A binder for this site on egg-white cystatin had to cover exposed aliphatic and aromatic side chains while accommodating the basic residues and free backbone groups that lie among them. Burying the nonpolar surface is favorable, but any polar group buried along with it needs a partner to replace the water it loses.

Target sequence: RKASGTTGGFKAGTYLPPPHSTTKPGFPVPMDTDNPGVRKAARFGVYQYNNSSNDLFLFKEWQINKAMVQIVRGLKYMLHVEIGRTVCEKREHSSLDSCHFQRKKKLQQMLKCYFEVWIVPWLQKAHVPVALCH

Starting minibinder sequence: QPPVSKAEARAMYMRFMRRFNENPGEPAPFEEAGRKMSDEEIEEAFEAMLEQMGGDVQGLAAIARARLQ

The two are predicted to dock like this:
């Protein structure tokens, strides 16, 4: 049981790299931003941003600048992604694939984001524990 | 040196996942992802992992190797 005092718990024996630190040897490995799995993971981060955003419009991935990947129970992606406001209103639930970016300068908005995306492919599930945009 | 074969990548992944079965303290994003897995289940998971990476055997081997160190 959890309360049994198992020494393999989340104390000194478990280290998780910081969200922004991807350069240490023996941990996350750089991945080509053109890898199909990287773009798929970035889209999950975008979904998470849109789900929590108060903006009128949906945002969409503009450019994936850096990707690091780590094997855990599944794949943990650590992504630096620029996202931009689209012409699609959030309330209309449009597919992002059909949304193009805002062209009017006063409506344009770009954000630099850091996403952590855990994908467990054999369960067909994804979790986005970190989505930090500014 | 020649590229890592799919069989070699699978062996690295299986070695890594058996360590999870022996060390259940590693975090998991979902309860069902934290369950012990049989060797057969790990092999099926390997195929799903490879598919997620777009068939990139070398990439999967590299990240599996990094975790085994």
């Amino acid at each position: 049981r959890k309360a049994s005092g198992t020494t393999g718990g989340f104390k000194a024996g478990t280290y998780l790299p910081p969200p922004h630190s991807t350069t240490k040897p023996g941990f996350p490995v750089p991945m080509d931003t053109d890898n199909p799995g990287v773009r798929k993971a970035a889209r999950f981060g975008v979904y998470q941003y849109n789900n929590s955003s108060n903006d009128l419009f949906l945002f969409k991935e503009w450019q994936i600048n850096k990707a690091m990947v780590q094997i855990v129970r599944g794949l943990k992606y650590m992504l630096h992604v620029e996202i931009g406001r689209t012409v699609c209103e959030k309330r209309e639930h449009s597919s992002l694939d059909s949304c193009h970016f805002q062209r009017k300068k006063k409506l344009q908005q770009m954000l630099k984001c850091y996403f952590e995306v855990w994908i467990v492919p054999w369960l067909q599930k994804a979790h986005v524990p970190v989505a930090l945009c500014h | 040196q020649p590229p890592v074969s799919k069989a070699e990548a699978r062996a690295m992944y299986m070695r890594f996942m058996r360590r999870f079965n022996e060390n259940p303290g590693e975090p998991a994003p979902f309860e069902e992802a934290g369950r012990k897995m049989s060797d057969e289940e790990i092999e099926e998971a390997f195929e799903a992992m490879l598919e997620q990476m777009g068939g990139d055997v070398q990439g999967l081997a590299a990240i599996a190797r990094a975790r085994l160190q």

The 69-residue binder comprised three helices, with a long loop between the first and second. Each variant was compared with the parent sequence, meaning the best design at that point. All structures and binding effects described here were predicted by computation, and none was measured in a laboratory.

## Variant 1: G34N and M49A

Together, G34N and M49A were predicted to make the binder bind the target better. In the long loop, G34 had only grazed target R73, whereas N34 formed a backbone hydrogen bond to it. In helix 2, M49 had lain against target I71, G74, L75, P121 and W122, while the smaller A49 only brushed L75 and P121.

Elsewhere, binder Y13, M17 and E26 gained packing against target I71, W122 and W118, respectively, while binder P27 left target W118 and binder Q52 left target L75. Removing the methionine may have let the binder settle differently, but the effects of the two mutations could not be separated. Both were carried forward.

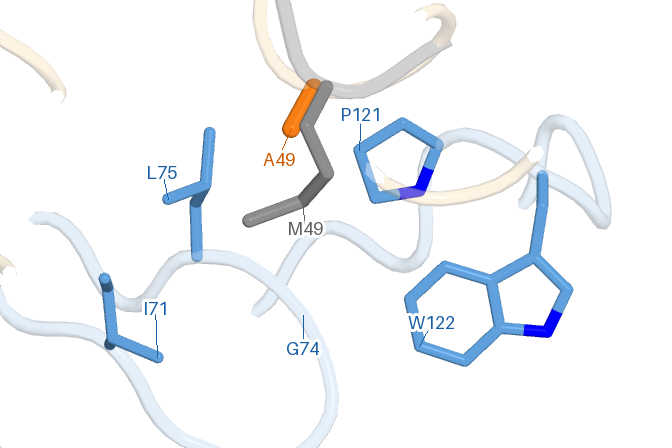
M49A beside target I71, G74, L75, P121 and W122, with the old side chain in gray, the new one in orange and target residues in blue. Here and below, any dashes link polar atoms that lie close in one sampled model; some don't hold up in repeat predictions, and the text doesn't count them.

## Variant 2: R67Q

With R67Q, the modelled association with the target improved. In the parent sequence, this helix 3 arginine had rested on target K24, P25 and G26 and hydrogen-bonded to the K24 backbone. Glutamine instead packed against target Q70 and I71 and hydrogen-bonded to the I71 backbone. The gain plausibly came from bringing this position back to I71, which it had contacted in the starting design. R67Q joined the parent sequence.

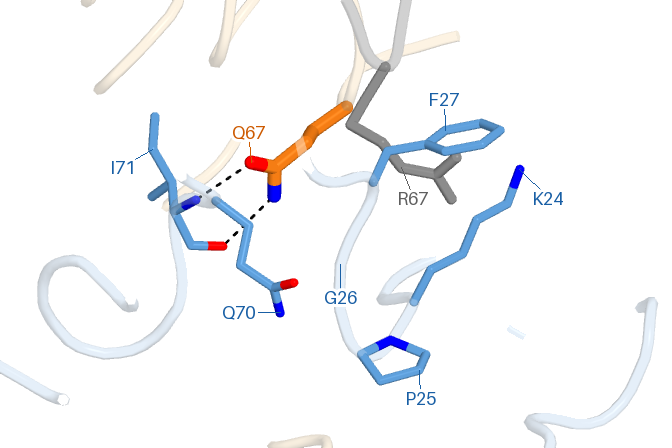
R67Q with target K24, P25, G26, Q70 and I71.

## Variant 3: E26M and A64W

The variant carrying E26M and A64W was expected to bind far more weakly than the parent sequence. In the loop, M26 kept the contact with target W118 and reached target P25, but could not form the salt bridge that E26 had made with target K76. In helix 3, W64 pressed against target I71, which alanine had scarcely reached, and binder Y13 lost its own contact with I71. Binder Q67 also left target Q70. Loss of the charge, crowding around I71, or both could have been responsible, and neither mutation was kept.

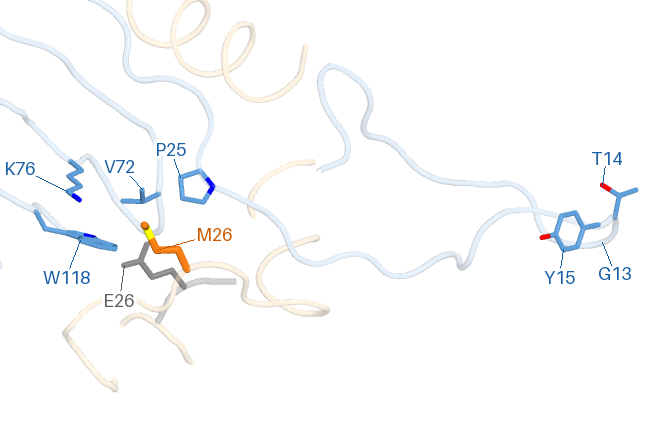
E26M with target P25, K76 and W118 among the surrounding residues.

## Variant 4: F30Y

F30Y was computed to be a probable wash. Both rings at this loop position lay against target V120, K125 and H127. Tyrosine gave up packing on target A126 and added hydrogen bonds to the backbone of A126 and H127. Those bonds may only have repaid the cost of removing water from the hydroxyl group. F30 was retained.

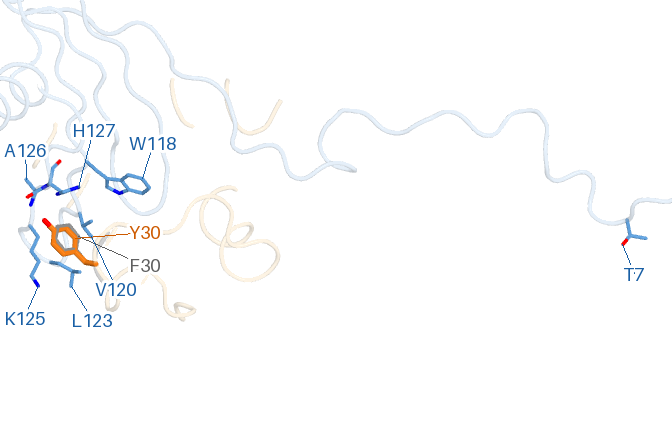
F30Y with target V120, K125, A126 and H127.

## Variant 5: G59Y

After G59Y, the binder was predicted to bind more loosely. Glycine in helix 3 had made only marginal contact with target M31, while tyrosine packed against target M31 and D32 and hydrogen-bonded to D32. However, binder D56 lost its hydrogen bond to target N35, and binder L60 and I63 came away from target I71 and M31, respectively. The large ring apparently gained its contacts at its neighbors' expense, and G59 was kept.

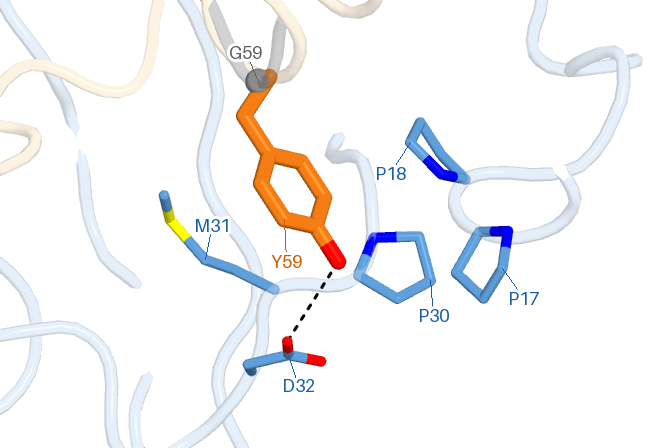
G59Y near target P30, M31 and D32, with the old binder laid onto the new pose.

## Variant 6: A66F

A66F made no appreciable difference to predicted binding. Alanine in helix 3 had sat at the edge of target F27 and V29. Phenylalanine packed against V29, while binder A28 lost contact with target R73. Extra nonpolar contact at this margin seemed to offer little net benefit, and the mutation was not adopted.

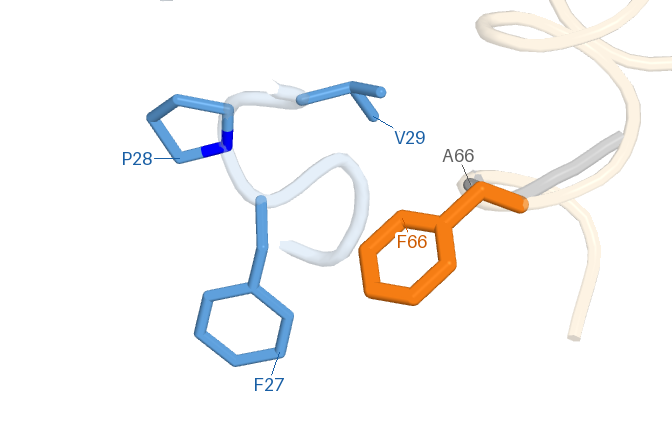
A66F near target F27, P28 and V29, with the old binder superimposed on the new pose.

## Variant 7: E31N

With E31N, the modelled association held steady. Neither side chain at this loop position made a lasting contact with the target, which probably explains why removing the negative charge mattered little. The parent sequence was unchanged.

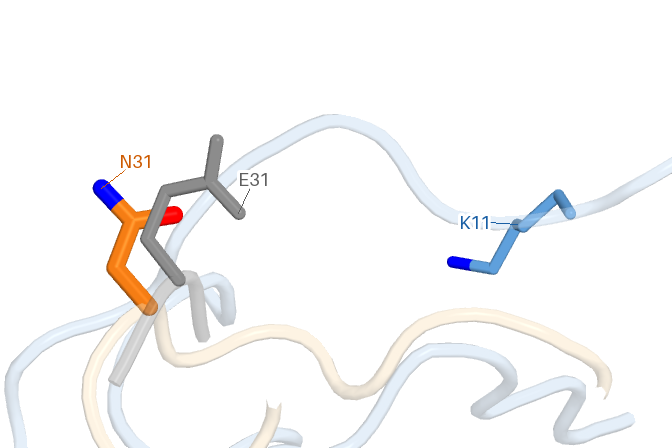
E31N with target K11.

## Variant 8: F16V

The F16V variant was expected to bind more tightly than the parent sequence. Valine preserved the contact between this helix 1 position and target I71, and binder F20, one turn along, now reached I71 as well. Contacts of binder A28 with target R73 and binder Q67 with target Q70 were lost. Removing a bulky ring may have allowed the surrounding side chains to fit better around I71. F16V was carried forward.

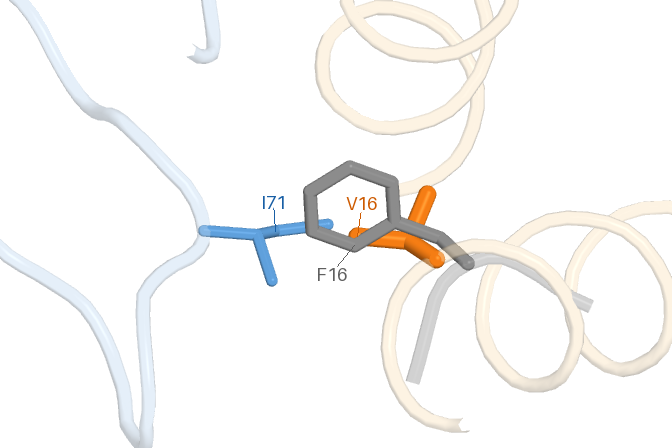
F16V with target I71.

## Variant 9: F30Y

On the parent sequence containing V16, F30Y was again a probable wash in the predictions. Tyrosine retained the packing against target V120, K125 and H127, and exchanged packing on target A126 for a hydrogen bond to its backbone. Agreement across both backgrounds suggested that the ring supplied the useful contact and the hydroxyl added little. F30 stayed.

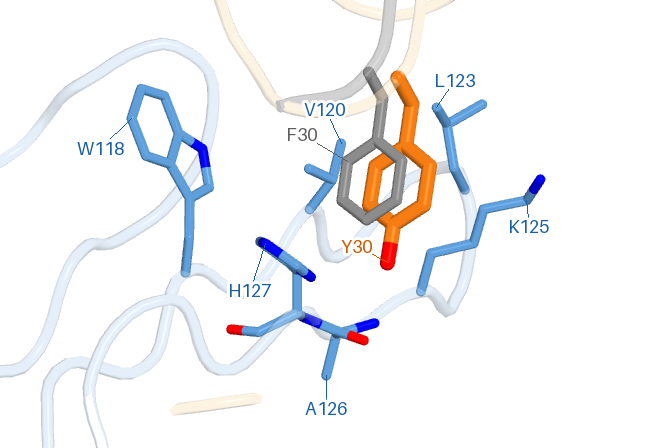
F30Y with target V120, L123, K125, A126 and H127.

## Variant 10: Q67F

After Q67F, the binder was predicted to bind much as before. Phenylalanine could not hydrogen-bond to the backbone of target I71, but still packed against target I71 and G26 and extended to T23 and P25. Binder F20 left I71, binder P24 lost its backbone hydrogen bond to target R73, and the salt bridge between binder E26 and target K76 disappeared. Broader packing may have offset these losses, which suggested that none of the lost polar contacts was indispensable. Q67 was retained.

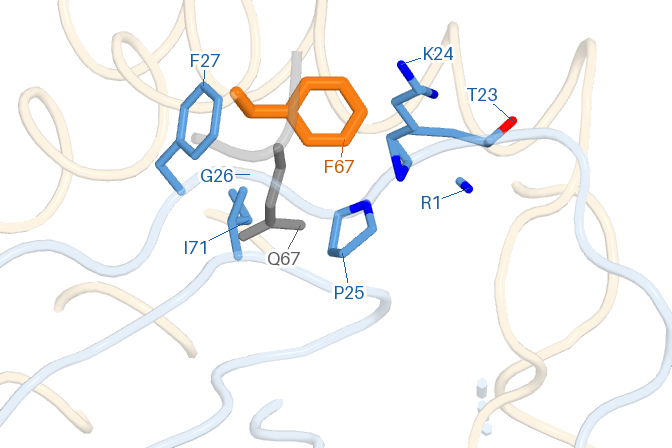
Q67F with target T23, P25, G26 and I71.

## Variant 11: N23M

N23M left computed binding essentially unchanged. This loop position had no persistent contact with the target as either asparagine or methionine, so the more hydrophobic side chain apparently found nothing to bury itself against. It was not adopted.

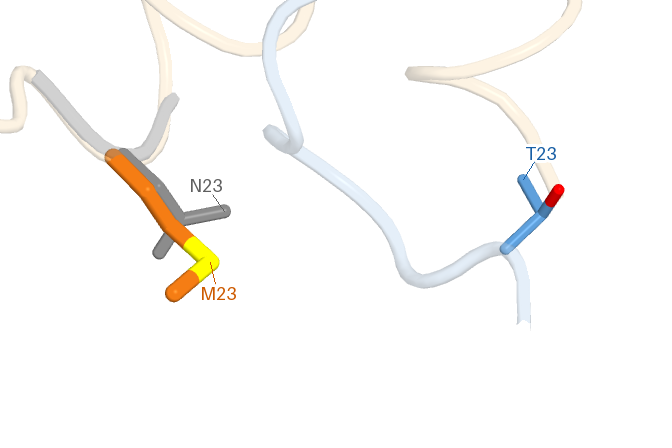
N23M with target T23.

## Variant 12: E51W

With E51W, the predicted association stayed about the same. Glutamate in helix 2 had only skimmed target K40, and tryptophan did no more despite its size. The position seemed too peripheral for either charge or aromatic surface to count, and E51 remained.

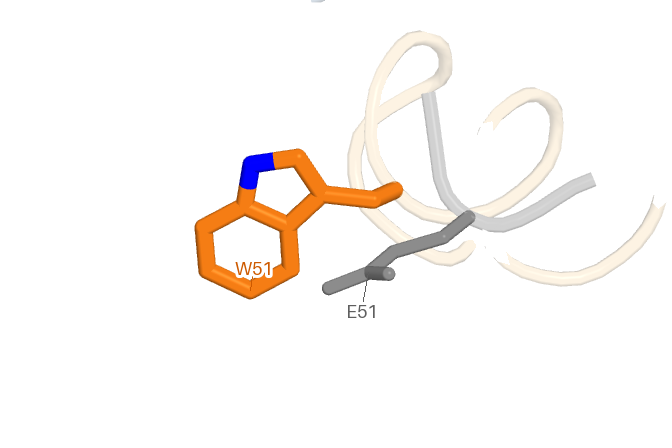
E51W, with no target residue close enough to be drawn.

## Variant 13: F20L and Q67R

The variant combining F20L and Q67R was expected to bind about as tightly as the parent sequence. In helix 1, F20 had covered target I71, V72 and R73, whereas L20 packed only against V72. It also made a backbone hydrogen bond to R73, while binder P24 lost its own. R67 gave up packing on target I71 but stayed against target G26.

Unlike the arginine replaced in variant 2, this one hydrogen-bonded to the I71 backbone, which may explain why it was tolerated. Compensation between the two mutations could not be excluded, and neither was kept.

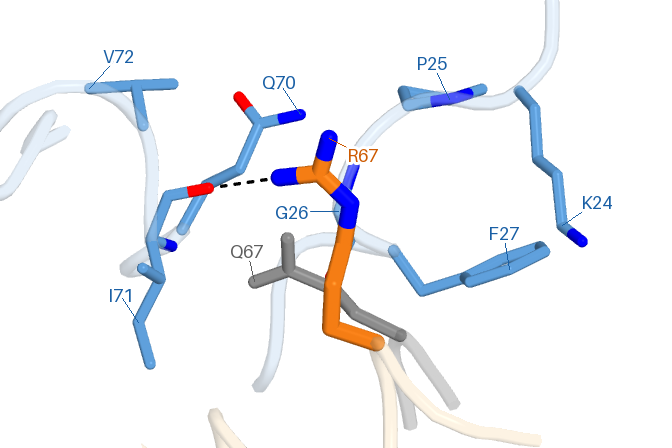
Q67R with target G26, Q70, I71 and V72.

## Variant 14: P29L

P29L was computed to be a severe impairment. Leucine kept the proline's contacts with target W118 and H127 and added target P129, but contacts shifted along the rest of the loop. Binder E26 lost both its salt bridge to target K76 and its packing against W118, and target R73 engaged binder A28 and A33 in place of P24. Proline restricts backbone rotation, so it may have held the loop in a shape that suited this surface. P29 was retained.

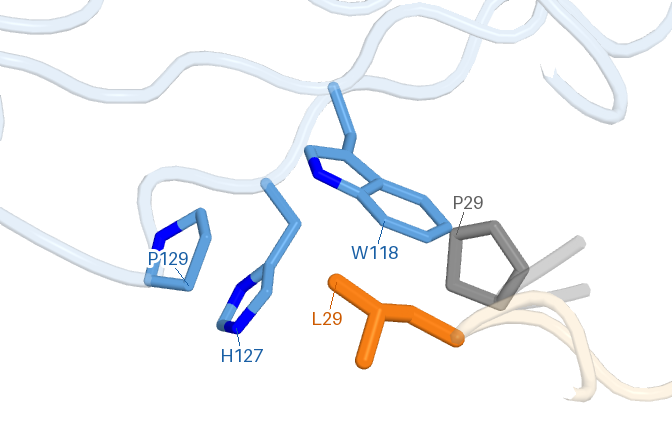
P29L with target W118, H127 and P129.

## Variant 15: V16M

After V16M, the binder was predicted to bind as before. Methionine made only glancing contact with target I71, where valine had packed, and binder A49 came away from target L75. Taken with variant 8, this suggested that avoiding the rigid phenyl ring at position 16 mattered more than close contact with I71. V16 was kept.

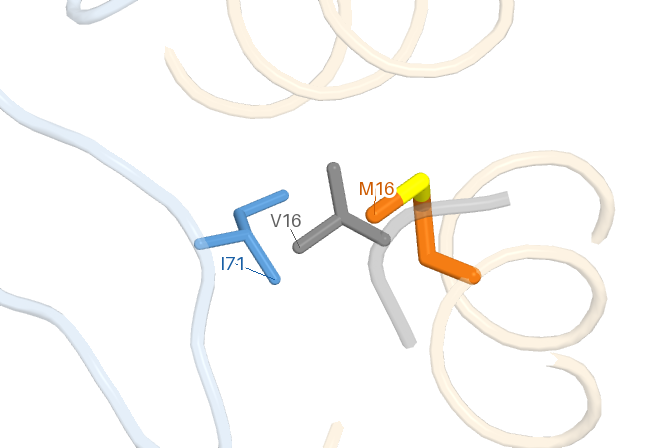
V16M with target I71.

## Variant 16: A28E

A28E was predicted to make binding worse. Alanine in the loop had rested against target W118. Glutamate kept that contact, added target V72 and R73, and hydrogen-bonded to the R73 backbone, but binder E26 lost its hold on target K76 and W118. The longer, charged side chain may have displaced or repelled the nearby glutamate, and the mutation was discarded.

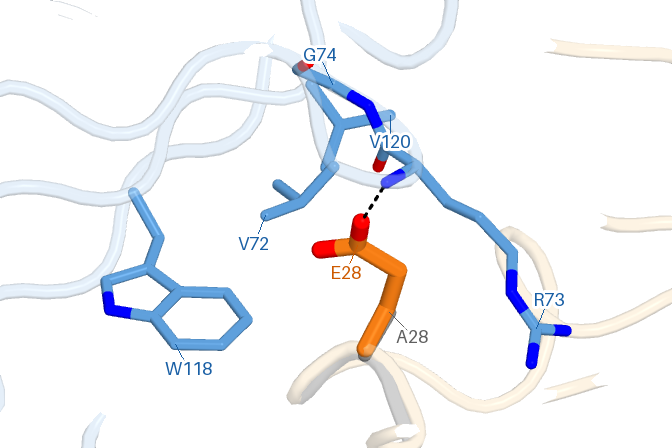
A28E near target V72, R73 and W118, with the old binder laid onto the new pose.

## Variant 17: A28G and M37L

With A28G and M37L, both in the loop, the modelled association deteriorated. Lacking the methyl group, G28 only grazed target W118 and R73, while L37 packed against target W122 as methionine had. Binder E26 again lost target K76 and W118, and binder F20 moved from target I71 to T23. New hydrogen bonds to target T23 and K24 did not make up the difference. A more flexible loop was a plausible cause, although M37L could have contributed. Neither mutation was carried forward.

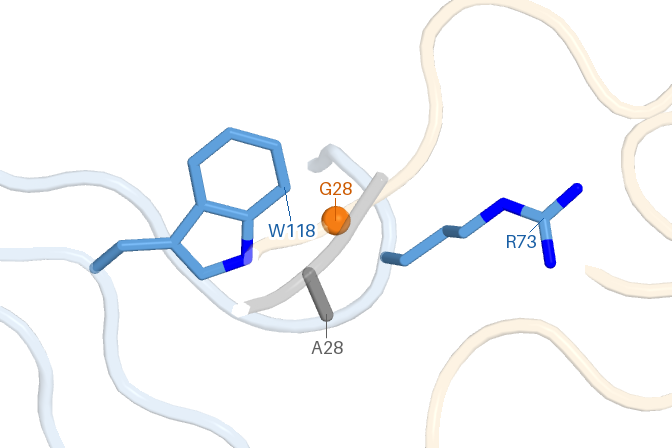
A28G with target R73 and W118.

## Variant 18: Q52L

The Q52L variant was expected to bind about as tightly as the parent sequence. In helix 2, the glutamine side chain had hydrogen-bonded to target Y77 and the backbone of target G37. Leucine lost those bonds and the contact with target P121, but kept the bond between the two backbones at G37 and packed against target G37, K40, Y77 and I119. Binder A49 and L60 left target L75 and I71, respectively. Nonpolar packing apparently substituted for the polar contacts without surpassing them, and Q52 stayed.

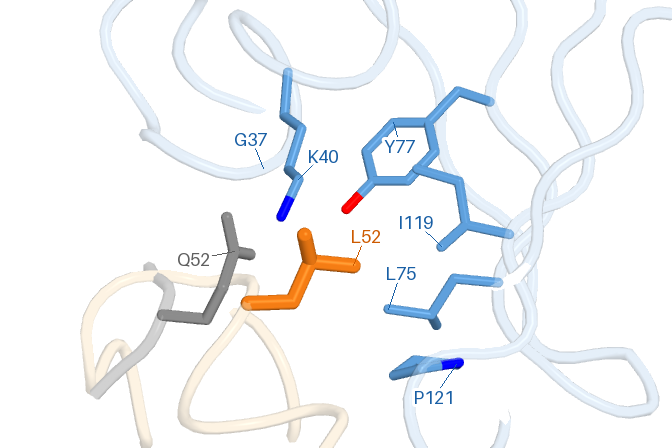
Q52L with target G37, K40, Y77, I119 and P121.

## The final design and what the target favored

The best design was variant 8, which carried F16V, G34N, M49A and R67Q. It was predicted to bind far better than the starting design, and its interface was modelled with confidence.

Final sequence: QPPVSKAEARAMYMRVMRRFNENPGEPAPFEEANRKMSDEEIEEAFEAALEQMGGDVQGLAAIARAQLQ

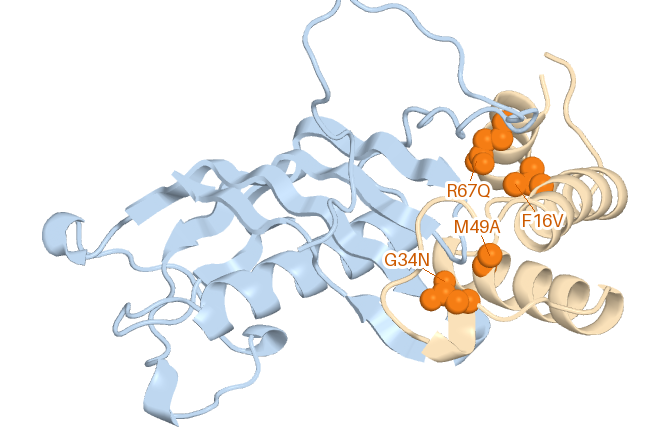
The whole final complex, with the target in pale blue, the binder in pale orange and the side chains that differ from the start as orange spheres.

The predictions favored a close but uncrowded nonpolar enclosure for target I71, formed by binder Y13, V16, F20, L60 and I63. Valine or methionine suited position 16, where phenylalanine did less well. Position 67 fared best when it reached I71, whether by a backbone hydrogen bond, by packing or, as with glutamine, by both. Binder M17, M37, A45 and A48 covered target W122, and either glutamine or leucine at position 52 served against target Y77. A small A49 beside target L75 and a hydrogen-bonding N34 beside target R73 were favored as a pair.

In the long loop, the predictions favored alanine at 28 and proline at 29 against target W118, an aromatic ring at 30 against target V120 and H127, and a glutamate at 26 lying on W118 within reach of target K76. They disfavored mutations that disturbed this stretch, as well as tyrosine at 59 and possibly tryptophan at 64. Substitutions at the peripheral positions 23, 31, 51 and 66 brought no predicted gain, and new contacts were a poor guide whenever they displaced those of neighboring residues.